A lone histidine stands out among the phenylalanines and methionines of our site, on a limonene-1,2-epoxide hydrolase domain-containing protein from Actinomycetota. Facing it is a helical minibinder of 73 residues.

The target: MSANDPLRTVLDFFRAFEGNDVEEAIKFVADDLEYVNVPLGFDAGTVIGPEGMRAVLGPAFAGVSRNEFIVRTTATNGDTVFVERLDRHRLANGWAELPVNGVFTVRDGKITQWRDYFDMNVFVTQMAASA

The starting binder: MEEIFKELSEAIKKGDKAKILELKTQFAKEYPELSLAFTFLVQLVQKDAKNDEDVEKLMKEVKEFLKKAEKKQ

Structure prediction before any mutation:
Amino acid sequence: MSANDPLRTVLDFFRAFEGNDVEEAIKFVADDLEYVNVPLGFDAGTVIGPEGMRAVLGPAFAGVSRNEFIVRTTATNGDTVFVERLDRHRLANGWAELPVNGVFTVRDGKITQWRDYFDMNVFVTQMAASA
Amino acid sequence: MEEIFKELSEAIKKGDKAKILELKTQFAKEYPELSLAFTFLVQLVQKDAKNDEDVEKLMKEVKEFLKKAEKKQ
């Protein structure tokens, strides 16, 4: 796996994110990143760039002591990376687990597109149970 | 929690993005264990609400959901 492999970039991004330190993960994204949580809609759910990630994910993870991103299946088509994974967030009463399909575009070693597809009902139920 | 949701509903109706961010940050400090759910549920209200009355209805549902989650802690 080469240093310029889009898949390697995405996997390194997840590893940087496991410490619940948005600043380490931001190093892997482009200034023009579009990050979308698809169940939240493209308009309201679109997060732009490192500043957008910081503004949304910093507060969101305030109660999370550890993130785990368990990669199951991947596929790559040129600059586009598909990642089937299980996201695990450690909260006060346990792990919130969310199956996610992510689609990424990587350009010049930086993520420019990040779209997460997941079941919103599963998300809400897991957060409530583990809080 | 009541005051944050009151202010947040007004900020959403006005489209005051700076105030919404401020209130999300305040919520994260006061209720860190609920903040992941809160962030995404409020964003869903911003996506789904069609008018001011809808904002009030949906935000009430979010508040009641989070209060139940808080009680189970």

Every structure and outcome here is computed, with each mutation's effect inferred from a predicted interface rather than measured. Mutations are always in the binder, and each variant is compared with the best design so far, the template.

## Variant 1: A28F, Q43Y, K47L

We begin with binder A28, which rests on target P59, and with Q43 and K47, which flank target L40. Q43 also hydrogen-bonds to the backbone of target A44. The variant comes out behind in the prediction. It has no reliable pose, so crowding and a lost hydrogen bond are only guesses.

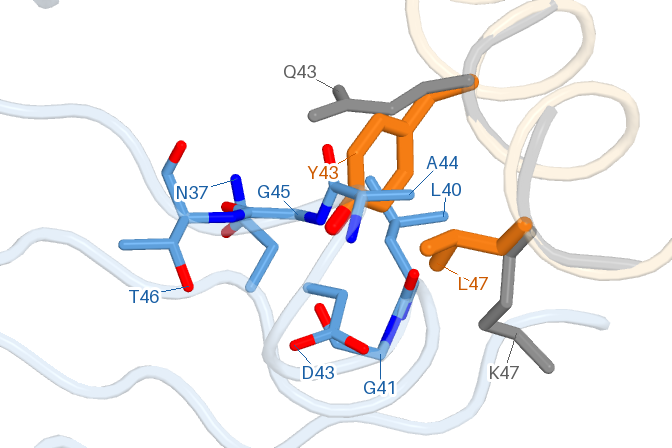
Q43Y and K47L are laid onto the template's pose near target L40, G41 and A44, with old side chains gray, new ones orange and target residues blue. Throughout, dashed lines are the polar contacts of just the one model drawn; only those that persist from model to model count as bonds in the text.

## Variant 2: F40L

Binder F40, in helix 3, sits among target N37, L40, F118 and F123. With leucine there, the design is predicted to bind worse. Its placement is uncertain, but a shorter, branched side chain may fill this hydrophobic patch poorly.

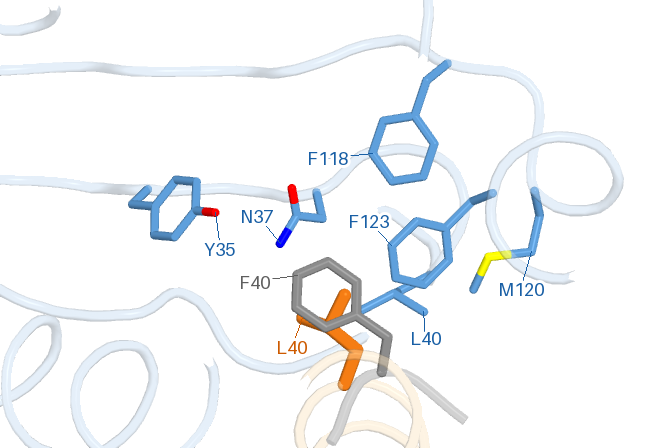
F40L is shown among target N37, L40, F118 and F123.

## Variant 3: S35Y, L36I

Binder S35 hydrogen-bonds to the backbone of target P59, while its neighbour L36 nestles against target A60, F61, H89, F123 and M127. The prediction puts this pair far behind. No clear pose emerges; tyrosine's bulk or isoleucine's branching near the backbone could spoil a close fit.

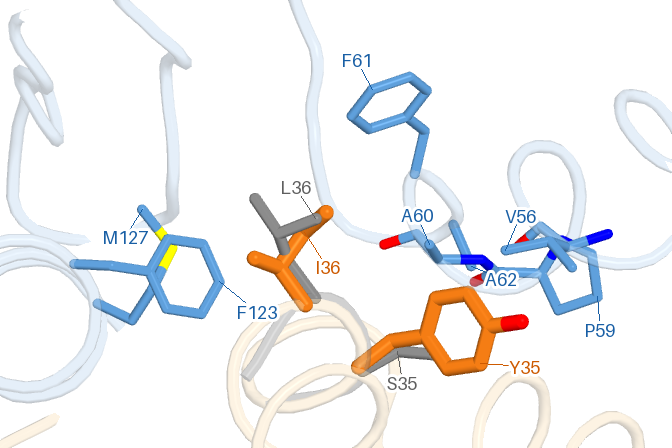
L36I and S35Y are overlaid on the template's pose beside target P59, F61 and F123.

## Variant 4: P32F, A37G, T39P

Binder P32 meets target A62 and shares a backbone hydrogen bond with target G63. Binder A37 touches target M127, and T39 touches target A60. This variant is predicted to bind far worse. We have no dependable structure, though glycine and proline within helix 3 could both destabilize it.

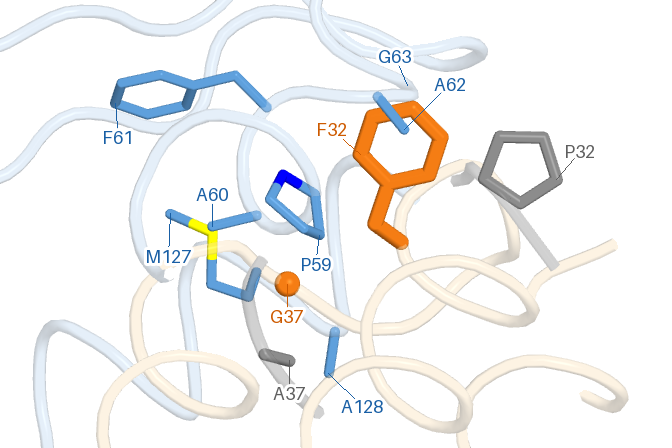
P32F and A37G are placed on the template's pose near target A62, G63 and M127.

## Variant 5: F65V, Q73E

Now look at helix 4, where binder F65 covers target V124 and A128. Beyond it, Q73 meets target A131. These mutations come out behind in the prediction, with the docking unresolved. Lost hydrophobic area or the added charge might be responsible.

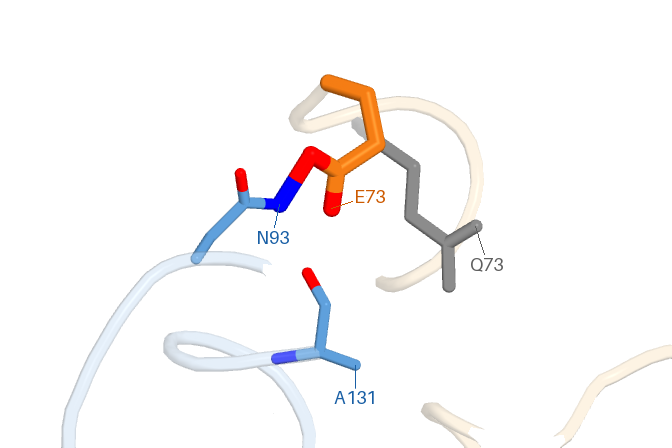
Q73E appears beside target N93 and A131.

## Variant 6: L21Y, L41N

Two binder leucines change: L21, against target A55, and L41, against target V124. Predicted binding is worse, so the starting design remains the template. The new contacts are uncertain, but a polar asparagine may be costly in a hydrophobic spot.

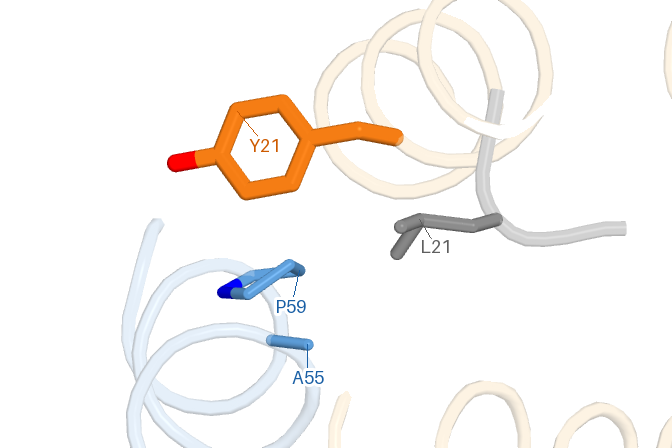
L21Y is drawn with target A55 and P59.

## Variant 7: L21Y, E33N, L36M

Here L21Y returns, again opposite target A55. Binder E33 touches target G63, A92 and A131, and L36 occupies the patch around target F61 and H89. The trio comes out ahead in the prediction and becomes the template.

Y21 still meets target A55. N33 keeps a hydrogen bond to the backbone of target A92 but leaves G63, and M36 retains leucine's partners. Flexible methionine may fit more comfortably, though we cannot credit any one mutation.

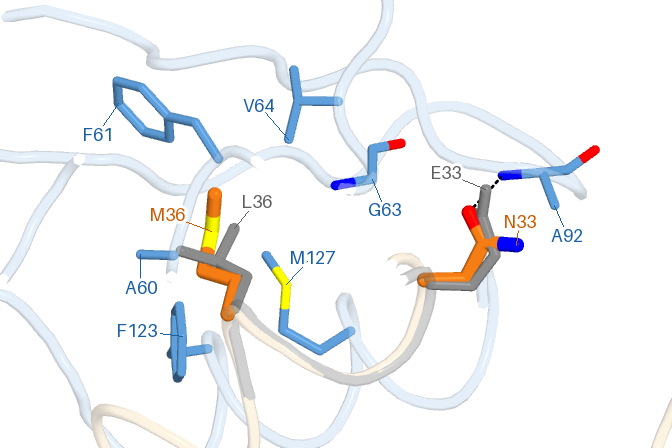
L36M and E33N are shown with target F61, A92, F123 and M127.

## Variant 8: K24F

Binder K24, in helix 2, only grazes target P59. With phenylalanine, the design is predicted to bind far better, and we carry it forward.

The ring lies against target V56 and P59, plausibly burying nonpolar surface that lysine leaves open. Elsewhere, binder Y21, Q46 and K47 pick up target V56, A44 and P39 respectively, while M36 loses its packing with target A60, and A69 with target A128.

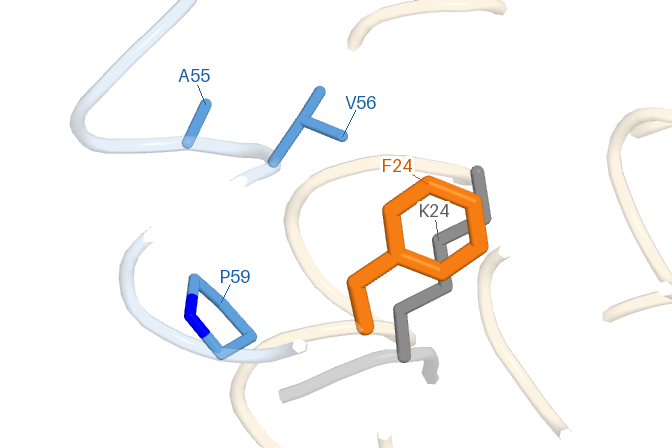
K24F faces target A55, V56 and P59.

## Variant 9: Q43N, L44K

Binder Q43 touches target L40 and bonds to the backbone of target A44; binder L44 lies against target L40 and M120. In the prediction, this pair falls behind. Both new residues keep the packing, but the shorter N43 loses the hydrogen bond. That loss, or lysine's charge among hydrophobic neighbours, could explain the result.

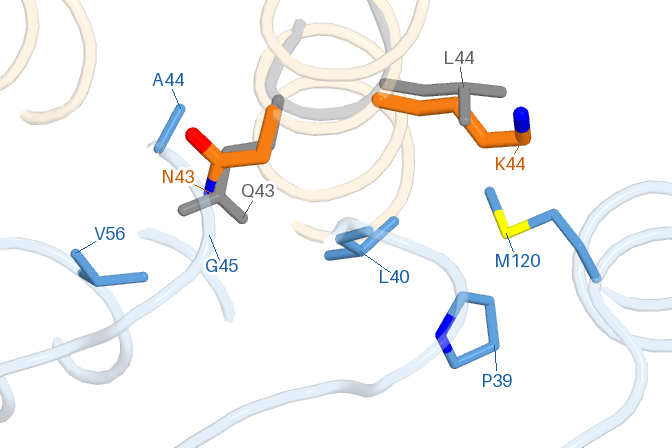
L44K and Q43N appear near target L40, A44 and M120.

## Variant 10: Q43R, A69M

The same glutamine, beside target L40 and A44, changes along with binder A69, which just brushes target A131. The variant is predicted to bind better and is our new template.

R43 lies against target L40 and A44 without the hydrogen bond. M69 reaches target M127 and A128, and M36 regains target A60. Longer side chains probably add buried surface, though their separate contributions are unknown.

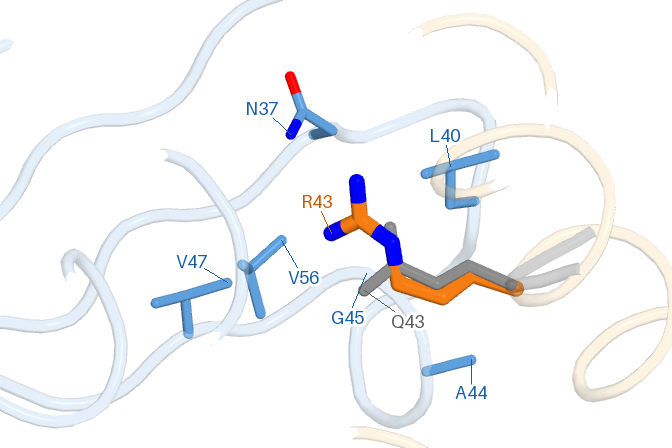
Q43R is shown with target N37, L40, A44 and G45.

## Variant 11: T39V

Binder T39 rests on target A60, and valine swaps its hydroxyl for a methyl. The prediction comes out about level, so the template stays. V39 adds target P59, and R43 trades packing with target A44 for a backbone bond at G45, while F24 loses target V56. Gains and losses may cancel.

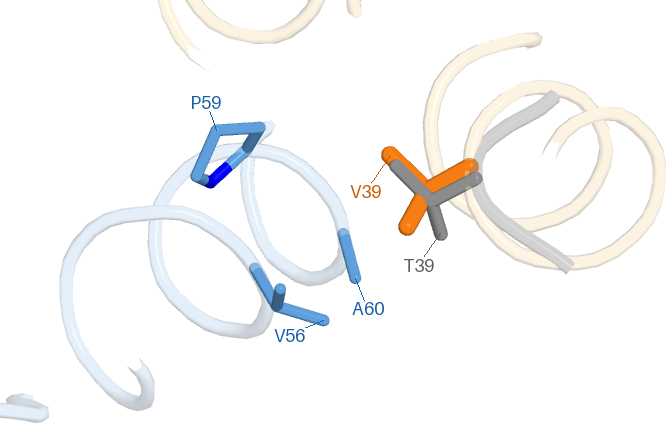
T39V sits beside target V56, P59 and A60.

## Variant 12: T25A, T39V

The mutation opposite target A60 is repeated, along with trimming binder T25, which hardly reaches target P59. Predicted binding is essentially unchanged, and neither mutation is kept. V39 again meets target P59 and A60, while A25 stays marginal, suggesting that neither hydroxyl is essential.

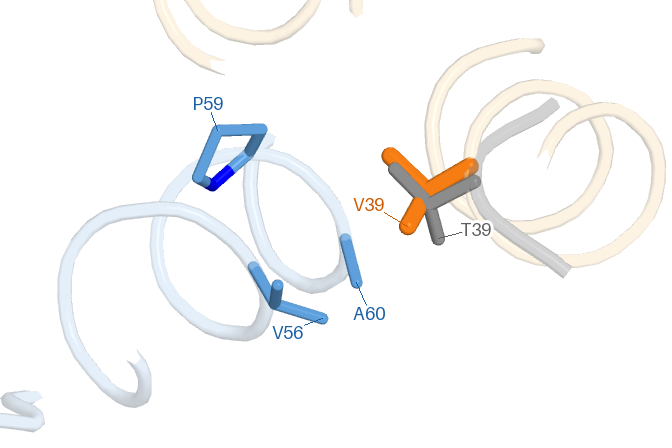
T39V is drawn against target V56, P59 and A60.

## Variant 13: T25I, S35L

Both binder positions face target P59: T25 skims it, and S35 bonds to its backbone. This variant lands far behind in the prediction, without a trustworthy pose. Leucine's side chain cannot make serine's hydrogen bond. Both variants that enlarge S35 fare badly, which implicates that position, although neither isolates it.

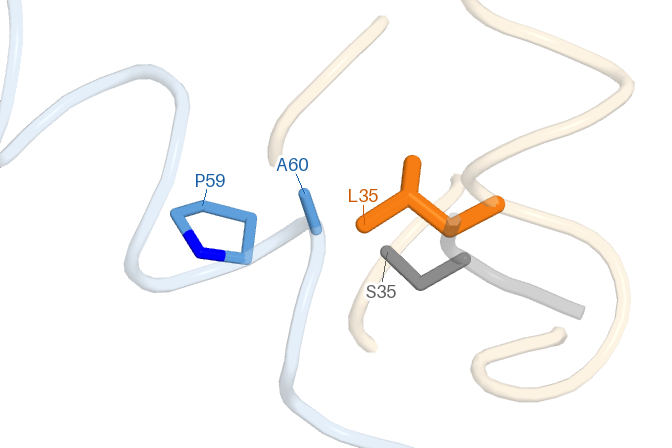
S35L is shown by target P59 and A60.

## Variant 14: K47I

Binder K47 stretches along target P39, L40 and G41. The isoleucine version is predicted to bind worse. It keeps target L40 but exchanges P39 and G41 for A44 and G45, while binder R43 and Q46 lose target A44. Lysine's reach seems to suit this edge.

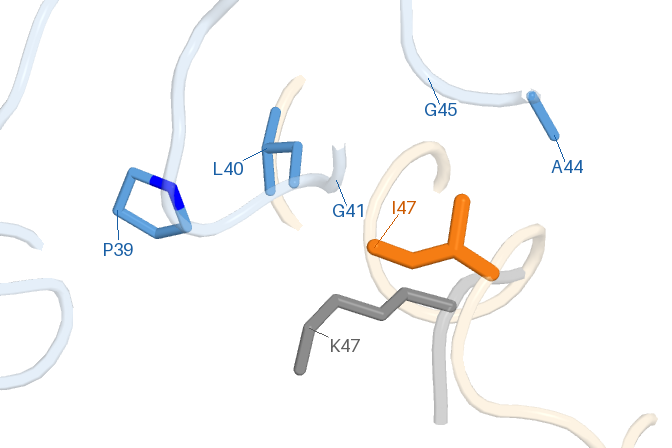
K47I appears among target P39, L40, G41, A44 and G45.

## Variant 15: A28G, K63L, K68A

Binder A28 touches target P59, whereas K63 and K68 make no lasting contact with the target. Together the mutations come out behind in the prediction. G28 only skims target P59 and A62, and the other two remain off the interface. Losing a methyl group or some helix stability could account for this.

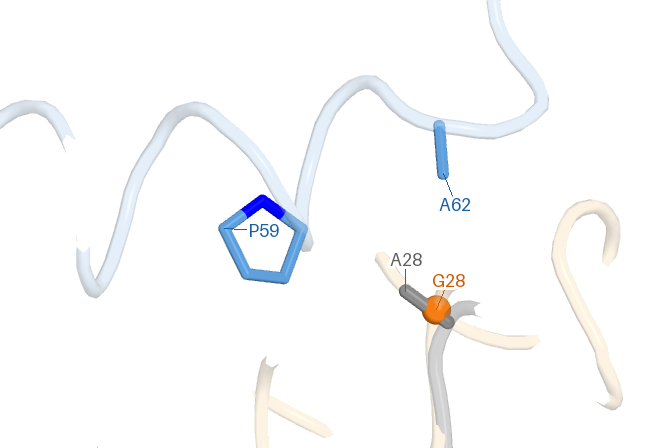
A28G is drawn near target P59 and A62.

## Variant 16: F40M

We return to binder F40, amid target N37, L40, F118 and F123. Methionine roughly ties in the prediction, and the template keeps phenylalanine. M40 exchanges target N37 for M120 and holds the rest, while binder K17 and R43 gain hydrogen bonds to the target. Methionine's length and flexibility may provide a fit that leucine cannot.

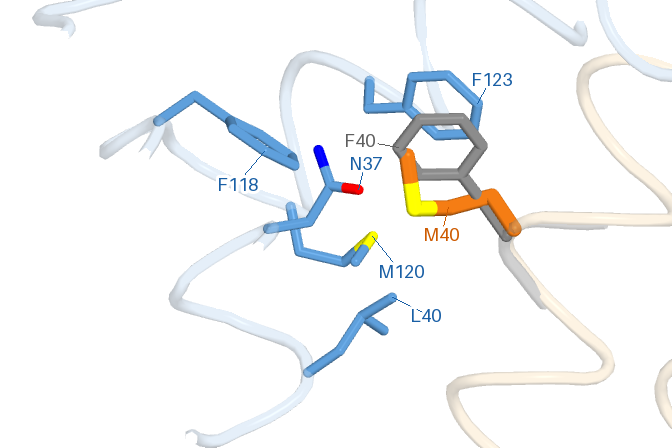
F40M is shown with target L40, F118, M120 and F123.

## What this target wants

The best design is variant 10, carrying L21Y, K24F, E33N, L36M, Q43R and A69M. It is predicted to bind far better than the start, with a confidently modelled interface.

Its sequence: MEEIFKELSEAIKKGDKAKIYELFTQFAKEYPNLSMAFTFLVRLVQKDAKNDEDVEKLMKEVKEFLKKMEKKQ

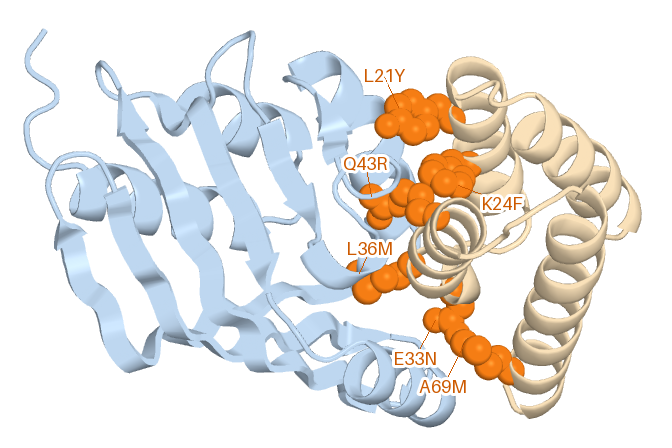
The final complex shows the target in pale blue and the binder in pale orange, with side chains that differ from the start as orange spheres.

The predictions favor a hydrophobic centre on binder helix 3: methionine at 36, phenylalanine or methionine at 40, and leucine at 44. On helix 2, phenylalanine at 24, over target V56 and P59, gives the clearest single gain. On helix 4, F65 and M69 cover target V124, M127 and A128.

Around that centre, they favor binder S35 and N33 bonding to the target backbone, and long side chains at 43 and 47 along target L40. Remember that Y21, N33, M36, R43 and M69 are supported only in combination.

They disfavor leucine at binder position 40 and isoleucine at 47. More tentatively, because the mutations come in groups, they argue against bulk at 35, polar residues at 41 and 44, and new glycines or prolines within the helices.